# Nanobody mutations at an acidic helical site on an ASCH domain protein

The site on this ASCH domain-containing protein from Halobacteria mixes acidic side chains with exposed nonpolar ones on a largely helical surface. A binder has to cover the nonpolar patches while accommodating neighbouring carboxylates, which are costly to remove from water. All structures and binding effects described here are computed, not measured.

Target sequence: MSDNEHREIKFADELVAPLLDGEKEATVRYDGFRGVGVGDTLLGTTTDGTPFAELEITRTATVLAVEAHDVIEVFGAKYSSTCPEDVIKSLNKHYDESIGPGTTVQVLVYEVQNRLDTNY

Starting nanobody: QVQLQESGGGLVQAGGSLRLSCAASGNSGSFRFMGWYRQAPGKEREFVAGIRRDGSTYYADSVKGRFTISRDNAKNTVYLQMNSLKPEDTAVYYCAVIGPRGYVSPGNLRYWGQGTQVTVSS

A model of the two together, with the target as the first chain:
């Protein structure tokens, strides 16, 4: 575990189950995931850093925050947000930055490659 | 395959108004997101305003209250009414669209117009 070469990606604990069930297939990130490409594997972790899955990136895009929801829909991925405002609110909640409609963000679409948890 | 045609740019005095139009063709469906972007000399292209198929609108803080975006879904046309123009609004204005599904490739999430110049003199 300490020599895991996969980049970690943290999820709120309540999102782990829908992610593992295939009901959440995308995420929007403000920082830290530039250079992640299709075919990369990321290690999904809970808020305390506990690994729960290896996630293969199937699509990625660098877009504006206002565009992210509609890009996810064009990719055909399941996502929890229903509108651009929800995406922007979520980003502002998680980052100590002022995130507006014109802020550049990364859309990541993924599939669960391997489950690593015993409790989900 | 998707073609965008902007119109309505020009030279205007500060405090004046312009209305930009952008017609999209080459697709039978309605685009999910249509937007206006601008690029001033020496600056990066920036978001100005966007409108979704359902009519929801979004604005950069710098243009809120002055610019109004609207769309005609039957014509696949988006409009930008620009009021109270300032010299800082001087830029090439570009229209872009996202979607529909099936017209997006990995390298081409948006289809762009050629741009129209807006020049605001003081």

Numbering runs sequentially along each chain and follows no antibody scheme. Mutations are always in the binder, and each variant is compared with its parent, the best design up to that point.

## 1. Positions 33 and 110

This variant carries F to M at position 33 in CDR1 and R to E at position 110 in CDR3. F33 rests against target V66, E67 and D70, and R110 forms a salt bridge with target E67. The variant's predicted binding underperforms the parent's.

M33 reaches only target V66, and E110 has no lasting contact. The binder shifts, and its L109 leaves target V71 and F75. Reduced packing and repulsion from target E67 are both plausible causes.

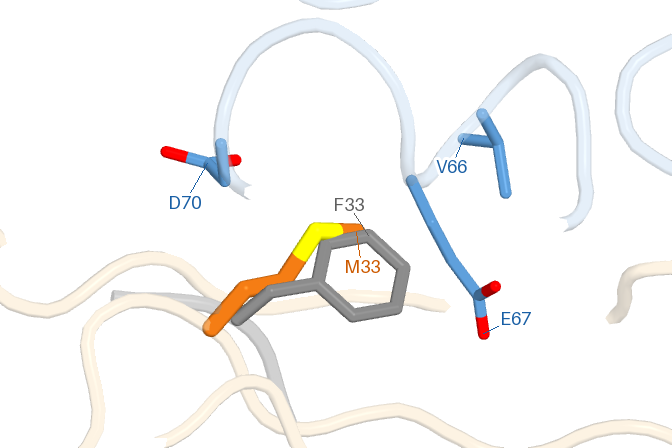
F to M at position 33, with the old side chain gray, the new one orange and target V66, E67 and D70 blue. Only one of the repeated predictions is pictured each time, with dashes for its possible hydrogen bonds; the text goes by what most predictions agree on, which may be fewer bonds.

## 2. Positions 52 and 110

R to K at position 52 in CDR2 accompanies R to Q at position 110. R52 pairs with target D70 and lies against P84, while R110 pairs with target E67. Applied to the parent, these mutations are predicted to disfavor binding strongly.

The variant cannot be placed reliably on the target. Glutamine cannot form a salt bridge, which may matter, but its effect is inseparable from that of the lysine.

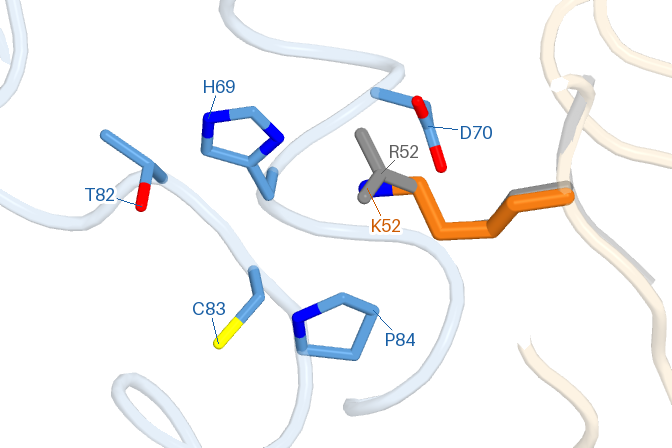
R to K at position 52, beside target H69, D70 and P84.

## 3. Positions 109 and 110

The mutations are L to E at position 109 and R to K at position 110. L109 touches target V71 and F75, and R110 pairs with target E67. Edited this way, the nanobody is expected to bind more strongly, and it becomes the parent.

K110 keeps the salt bridge, and E109 adds target A61 and V63 to the leucine's contacts. Elsewhere, binder R32 gains a salt bridge to target D70, binder Y37 packs against target E67, and binder R52 hydrogen-bonds to target H69. The benefit may come from a better fit across the interface.

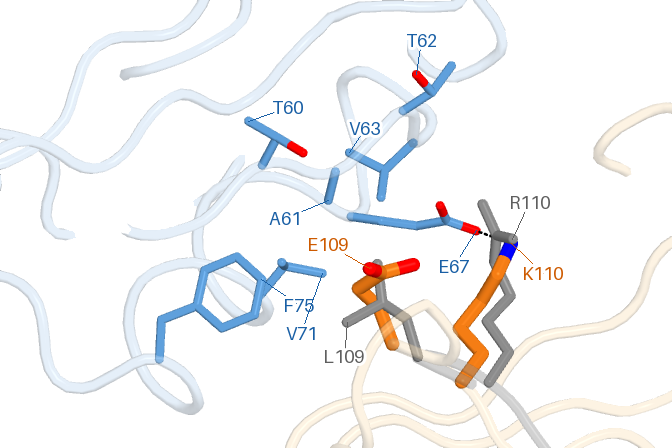
L to E at position 109 and R to K at position 110, with target A61, V63, E67, V71 and F75.

## 4. Positions 59 and 101

Y to L at position 59 is paired with R to L at position 101. Binder Y59 only grazes target P101, and binder R101 leans on target V74. Predicted binding roughly holds, and the parent is retained.

L59 remains peripheral, and L101 makes no persistent contact. The links from binder R32 to target D70 and from binder R52 to target H69 disappear, suggesting that neither is essential.

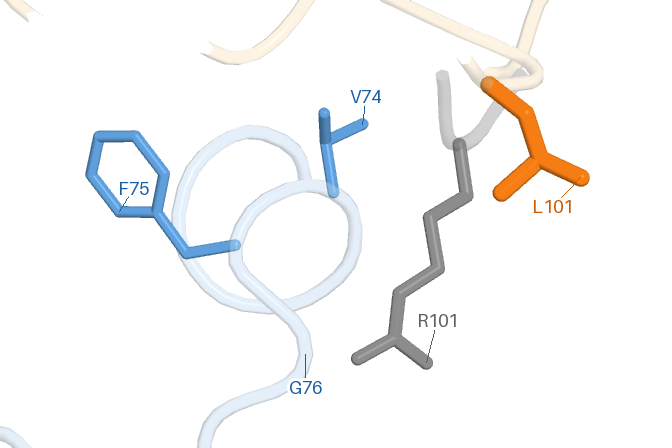
R to L at position 101, near target V74, F75 and G76.

## 5. Positions 33 and 98

This variant combines F to H at position 33 with I to G at position 98 in CDR3. Both original residues touch target E67 and D70, with F33 also covering target V66 and I98 target V71. The computed effect on binding is strongly negative.

No dependable model of the complex emerges. Histidine is more polar than phenylalanine and glycine has no side chain, so the pair probably strips nonpolar packing from the target helix.

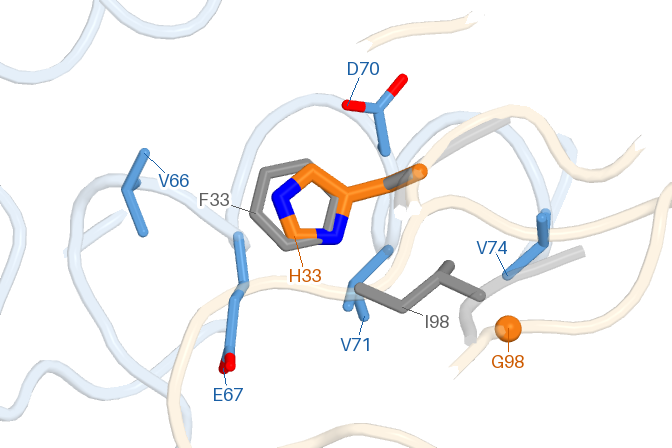
I to G at position 98 and F to H at position 33, laid onto the parent's pose beside target V66, E67, D70 and V71.

## 6. Positions 33 and 99

Here F to Y at position 33 joins G to W at position 99. F33 covers target V66, E67 and D70, whereas G99 scarcely reaches target V74. Modelled binding after these mutations is weaker.

Y33 loses target D70, and the large W99 side chain adds no real contact. Binder Y37, V104 and E109 stop packing against target E67, V74 and A61, respectively. The added bulk may unsettle the surrounding fit.

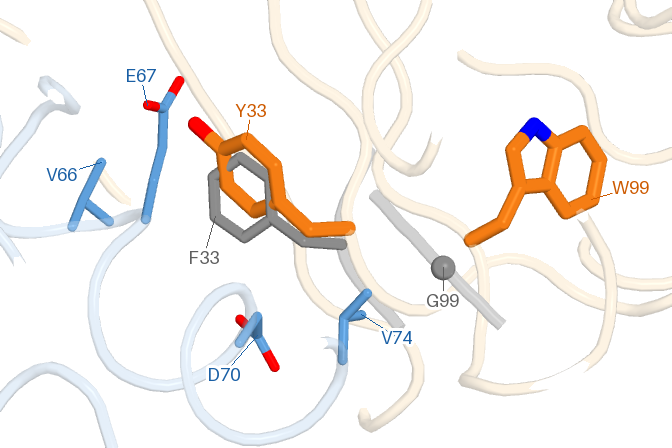
F to Y at position 33 and G to W at position 99, with target V66, E67, D70 and V74.

## 7. Positions 33 and 101

The mutations are F to I at position 33, which sits on target V66, E67 and D70, and R to N at position 101, which touches target V74. The variant's predicted binding falls far short of the parent's.

Its placement is too uncertain to assign contacts. Since position 101 tolerates leucine in variant 4, the likelier cause is that branched isoleucine substitutes poorly for a flat ring, although asparagine may contribute.

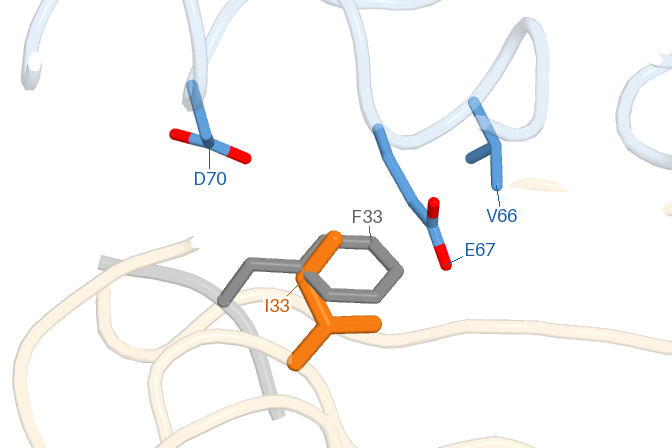
F to I at position 33, facing target V66, E67 and D70.

## 8. Positions 33 and 98

F to M at position 33 and I to M at position 98 replace the residues that together cover target V66, E67, D70 and V71. Applied to the parent, they are predicted to disfavor binding.

M33 keeps only target V66, as in variant 1, and M98 loses target V71. Binder R32, Y37 and R52 also give up contacts. Nonpolar character alone appears insufficient here, perhaps because flexible methionine lacks the shape of the original side chains.

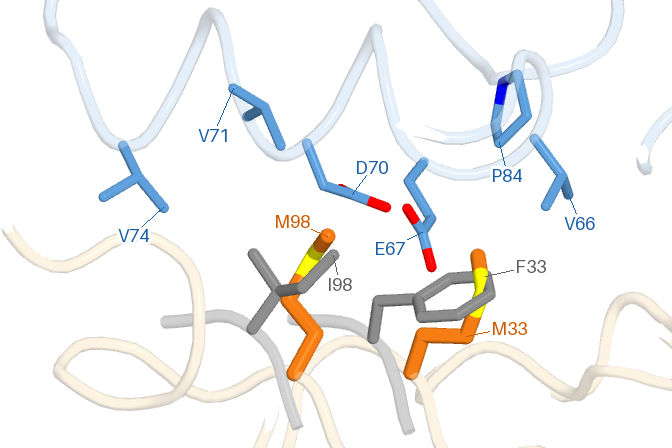
I to M at position 98 and F to M at position 33, with target V66, E67, D70 and V71.

## 9. Positions 58 and 98

This variant has Y to V at position 58 in CDR2 and I to V at position 98. Y58 lies across target V66, P84 and E85 and hydrogen-bonds to E85, while I98 touches target E67, D70 and V71. With these mutations, the nanobody is expected to bind much less strongly.

No reliable binding geometry is found. Both side chains shrink, plausibly leaving gaps in separate parts of the interface.

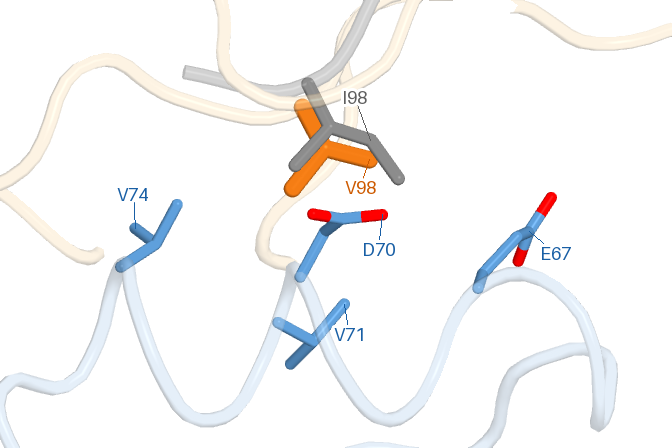
I to V at position 98, near target E67, D70, V71 and V74.

## 10. Positions 58 and 99

Y to F at position 58 removes the hydroxyl that bonds to target E85, and G to L at position 99 enlarges a residue that just brushes target V74. Predicted binding worsens.

F58 preserves the ring's packing without the hydrogen bond, L99 stays marginal, and binder R52 loses its bond to target H69. The hydroxyl probably helps, but a cost from replacing G99 would also fit both this result and variant 6.

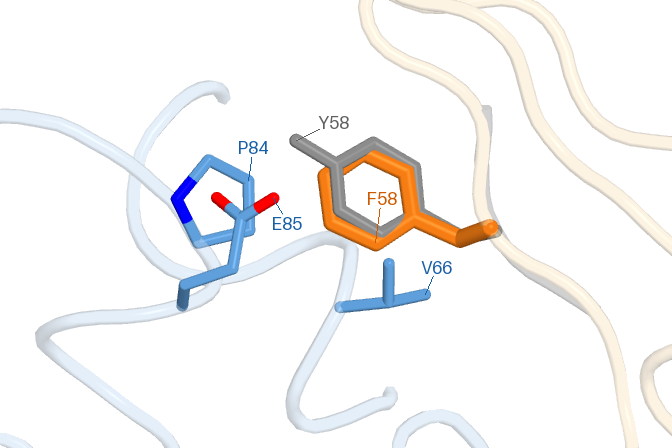
Y to F at position 58, against target V66, P84 and E85.

## 11. Positions 32 and 103

R to D at position 32 in CDR1 comes with Y to I at position 103 in CDR3. R32 forms salt bridges with target D70 and E73, while Y103 has no stable contact. The computed effect on binding is strongly positive, and this variant becomes the parent.

The mutated residues' contacts do not explain this: D32 puts a negative charge near target D70, and I103 remains unengaged. Elsewhere, binder R101 gains hydrogen bonds to the backbone of target V74 and F75, and binder P106 meets target R59. Binder F33, R52 and E109 lose contact with target E67, H69 and A61, respectively. Either mutation might let CDR3 settle more favorably.

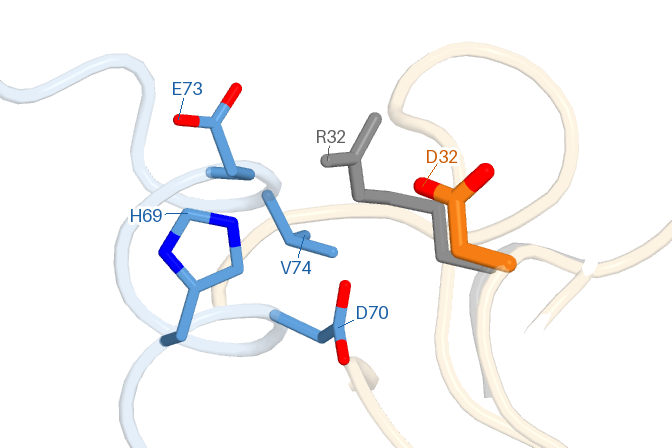
R to D at position 32, beside target H69, D70, E73 and V74.

## 12. Positions 33 and 109

The mutations are F to Y at position 33 and E to L at position 109. In this parent, F33 touches target V66 and D70, and E109 lies along target V71, V74 and F75. Modelled binding afterward is much weaker.

Y33 adds target E67, and L109 loses target V74. Binder Y58 and K110 gain packing, but binder Y37 loses some, and R101 no longer bonds to the target backbone. Disturbed CDR3 seating may outweigh the added contacts.

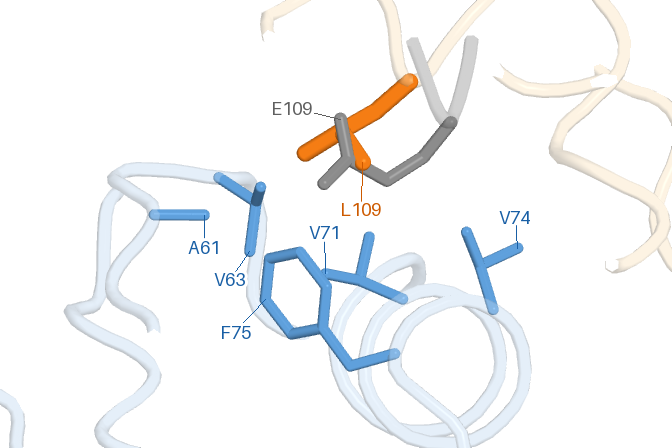
E to L at position 109, with target V71, V74 and F75.

## 13. Positions 33 and 58

F to H at position 33 alters the ring on target V66 and D70, and Y to E at position 58 replaces the ring on target V66, P84 and E85. The variant's predicted binding underperforms the parent's by a wide margin.

The bound arrangement is unresolved. Nonpolar cover over target V66 is probably reduced, and E58 may repel target E85.

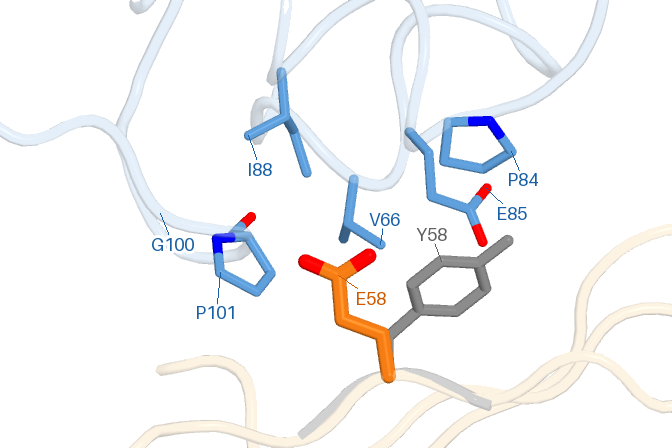
Y to E at position 58, laid onto the parent's pose near target V66, P84 and E85.

## 14. Positions 98 and 106

I to L at position 98 is combined with P to V at position 106. I98 contacts target E67, D70 and V71, and P106 contacts target R59, V74 and F75. Together, the mutations are predicted to disfavor binding heavily.

The model gives no trustworthy contacts. Leucine branches differently from isoleucine, and valine lacks proline's backbone constraint, so either could reshape CDR3.

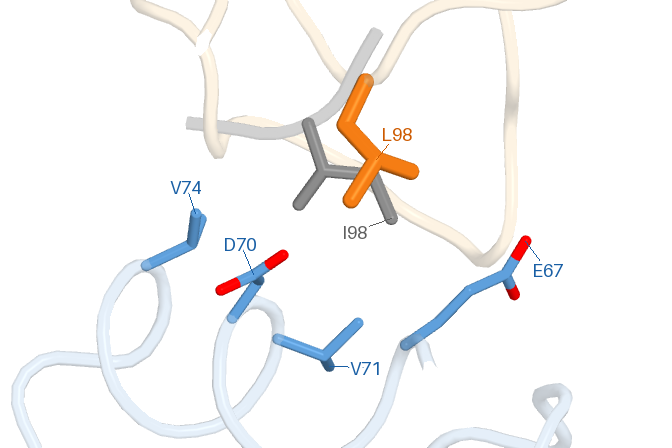
I to L at position 98, beside target E67, D70, V71 and V74.

## 15. Positions 32 and 52

This variant carries D to N at position 32 and R to G at position 52. D32 sits near the like-charged target D70, while R52 pairs with that carboxylate and touches target P84. So edited, the nanobody is expected to bind about as strongly, and the parent stays.

N32 hydrogen-bonds to target E73, and G52 has no regular partner. Binder R101 gains a backbone hydrogen bond with target E73 and contact with target G76. These gains may offset the lost salt bridge, or that bridge may contribute little.

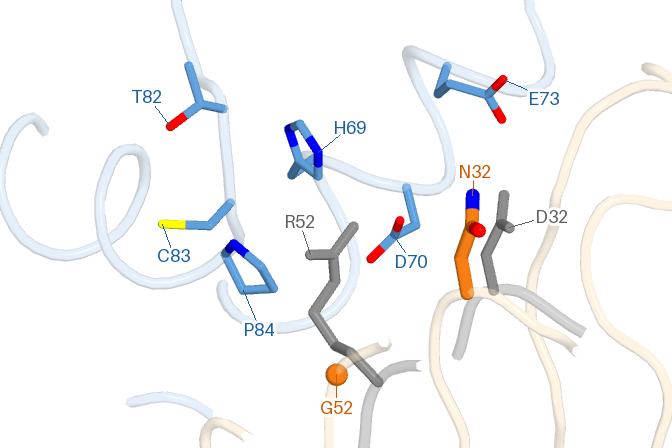
R to G at position 52 and D to N at position 32, with target D70, E73 and P84.

## What the predictions favor

The best design is variant 11, predicted to bind far better than the starting nanobody. It carries R to D at position 32, Y to I at position 103, L to E at position 109 and R to K at position 110.

Final sequence: QVQLQESGGGLVQAGGSLRLSCAASGNSGSFDFMGWYRQAPGKEREFVAGIRRDGSTYYADSVKGRFTISRDNAKNTVYLQMNSLKPEDTAVYYCAVIGPRGIVSPGNEKYWGQGTQVTVSS

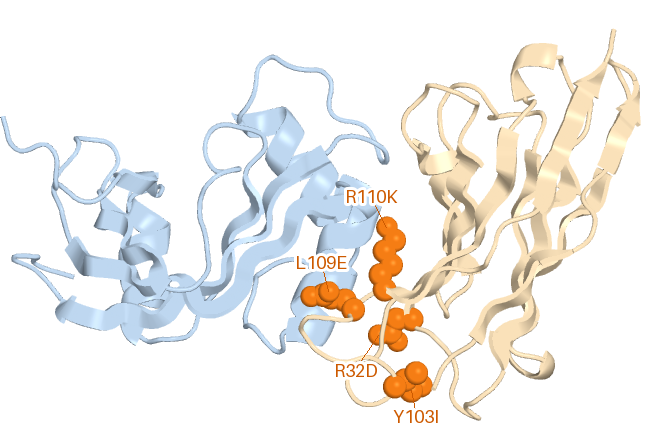
The final complex, with the target pale blue, the binder pale orange and side chains that differ from the start as orange spheres.

Because every variant changes two residues, single-position preferences are inferences. The predictions favor a closely fitted binder core: phenylalanine at 33 over target V66 and D70, isoleucine at 98 against target V71, and tyrosine at 58 bonding to target E85. Binder framework residues Y37 and F47, never varied, cover target L64 and its neighbours.

Around this core, they favor a positive side chain at 110 facing target E67, and a CDR3 that lays R101, V104, P106 and E109 against the target's V74 and F75 patch. Not every target carboxylate needs a positive partner, as the best design lacks R32 and a comparable one also lacks R52.

The predictions argue against shrinking, reshaping or adding polarity to the core, against removing the positive charge at 110 and, more tentatively, against adding bulk at 99 or replacing P106.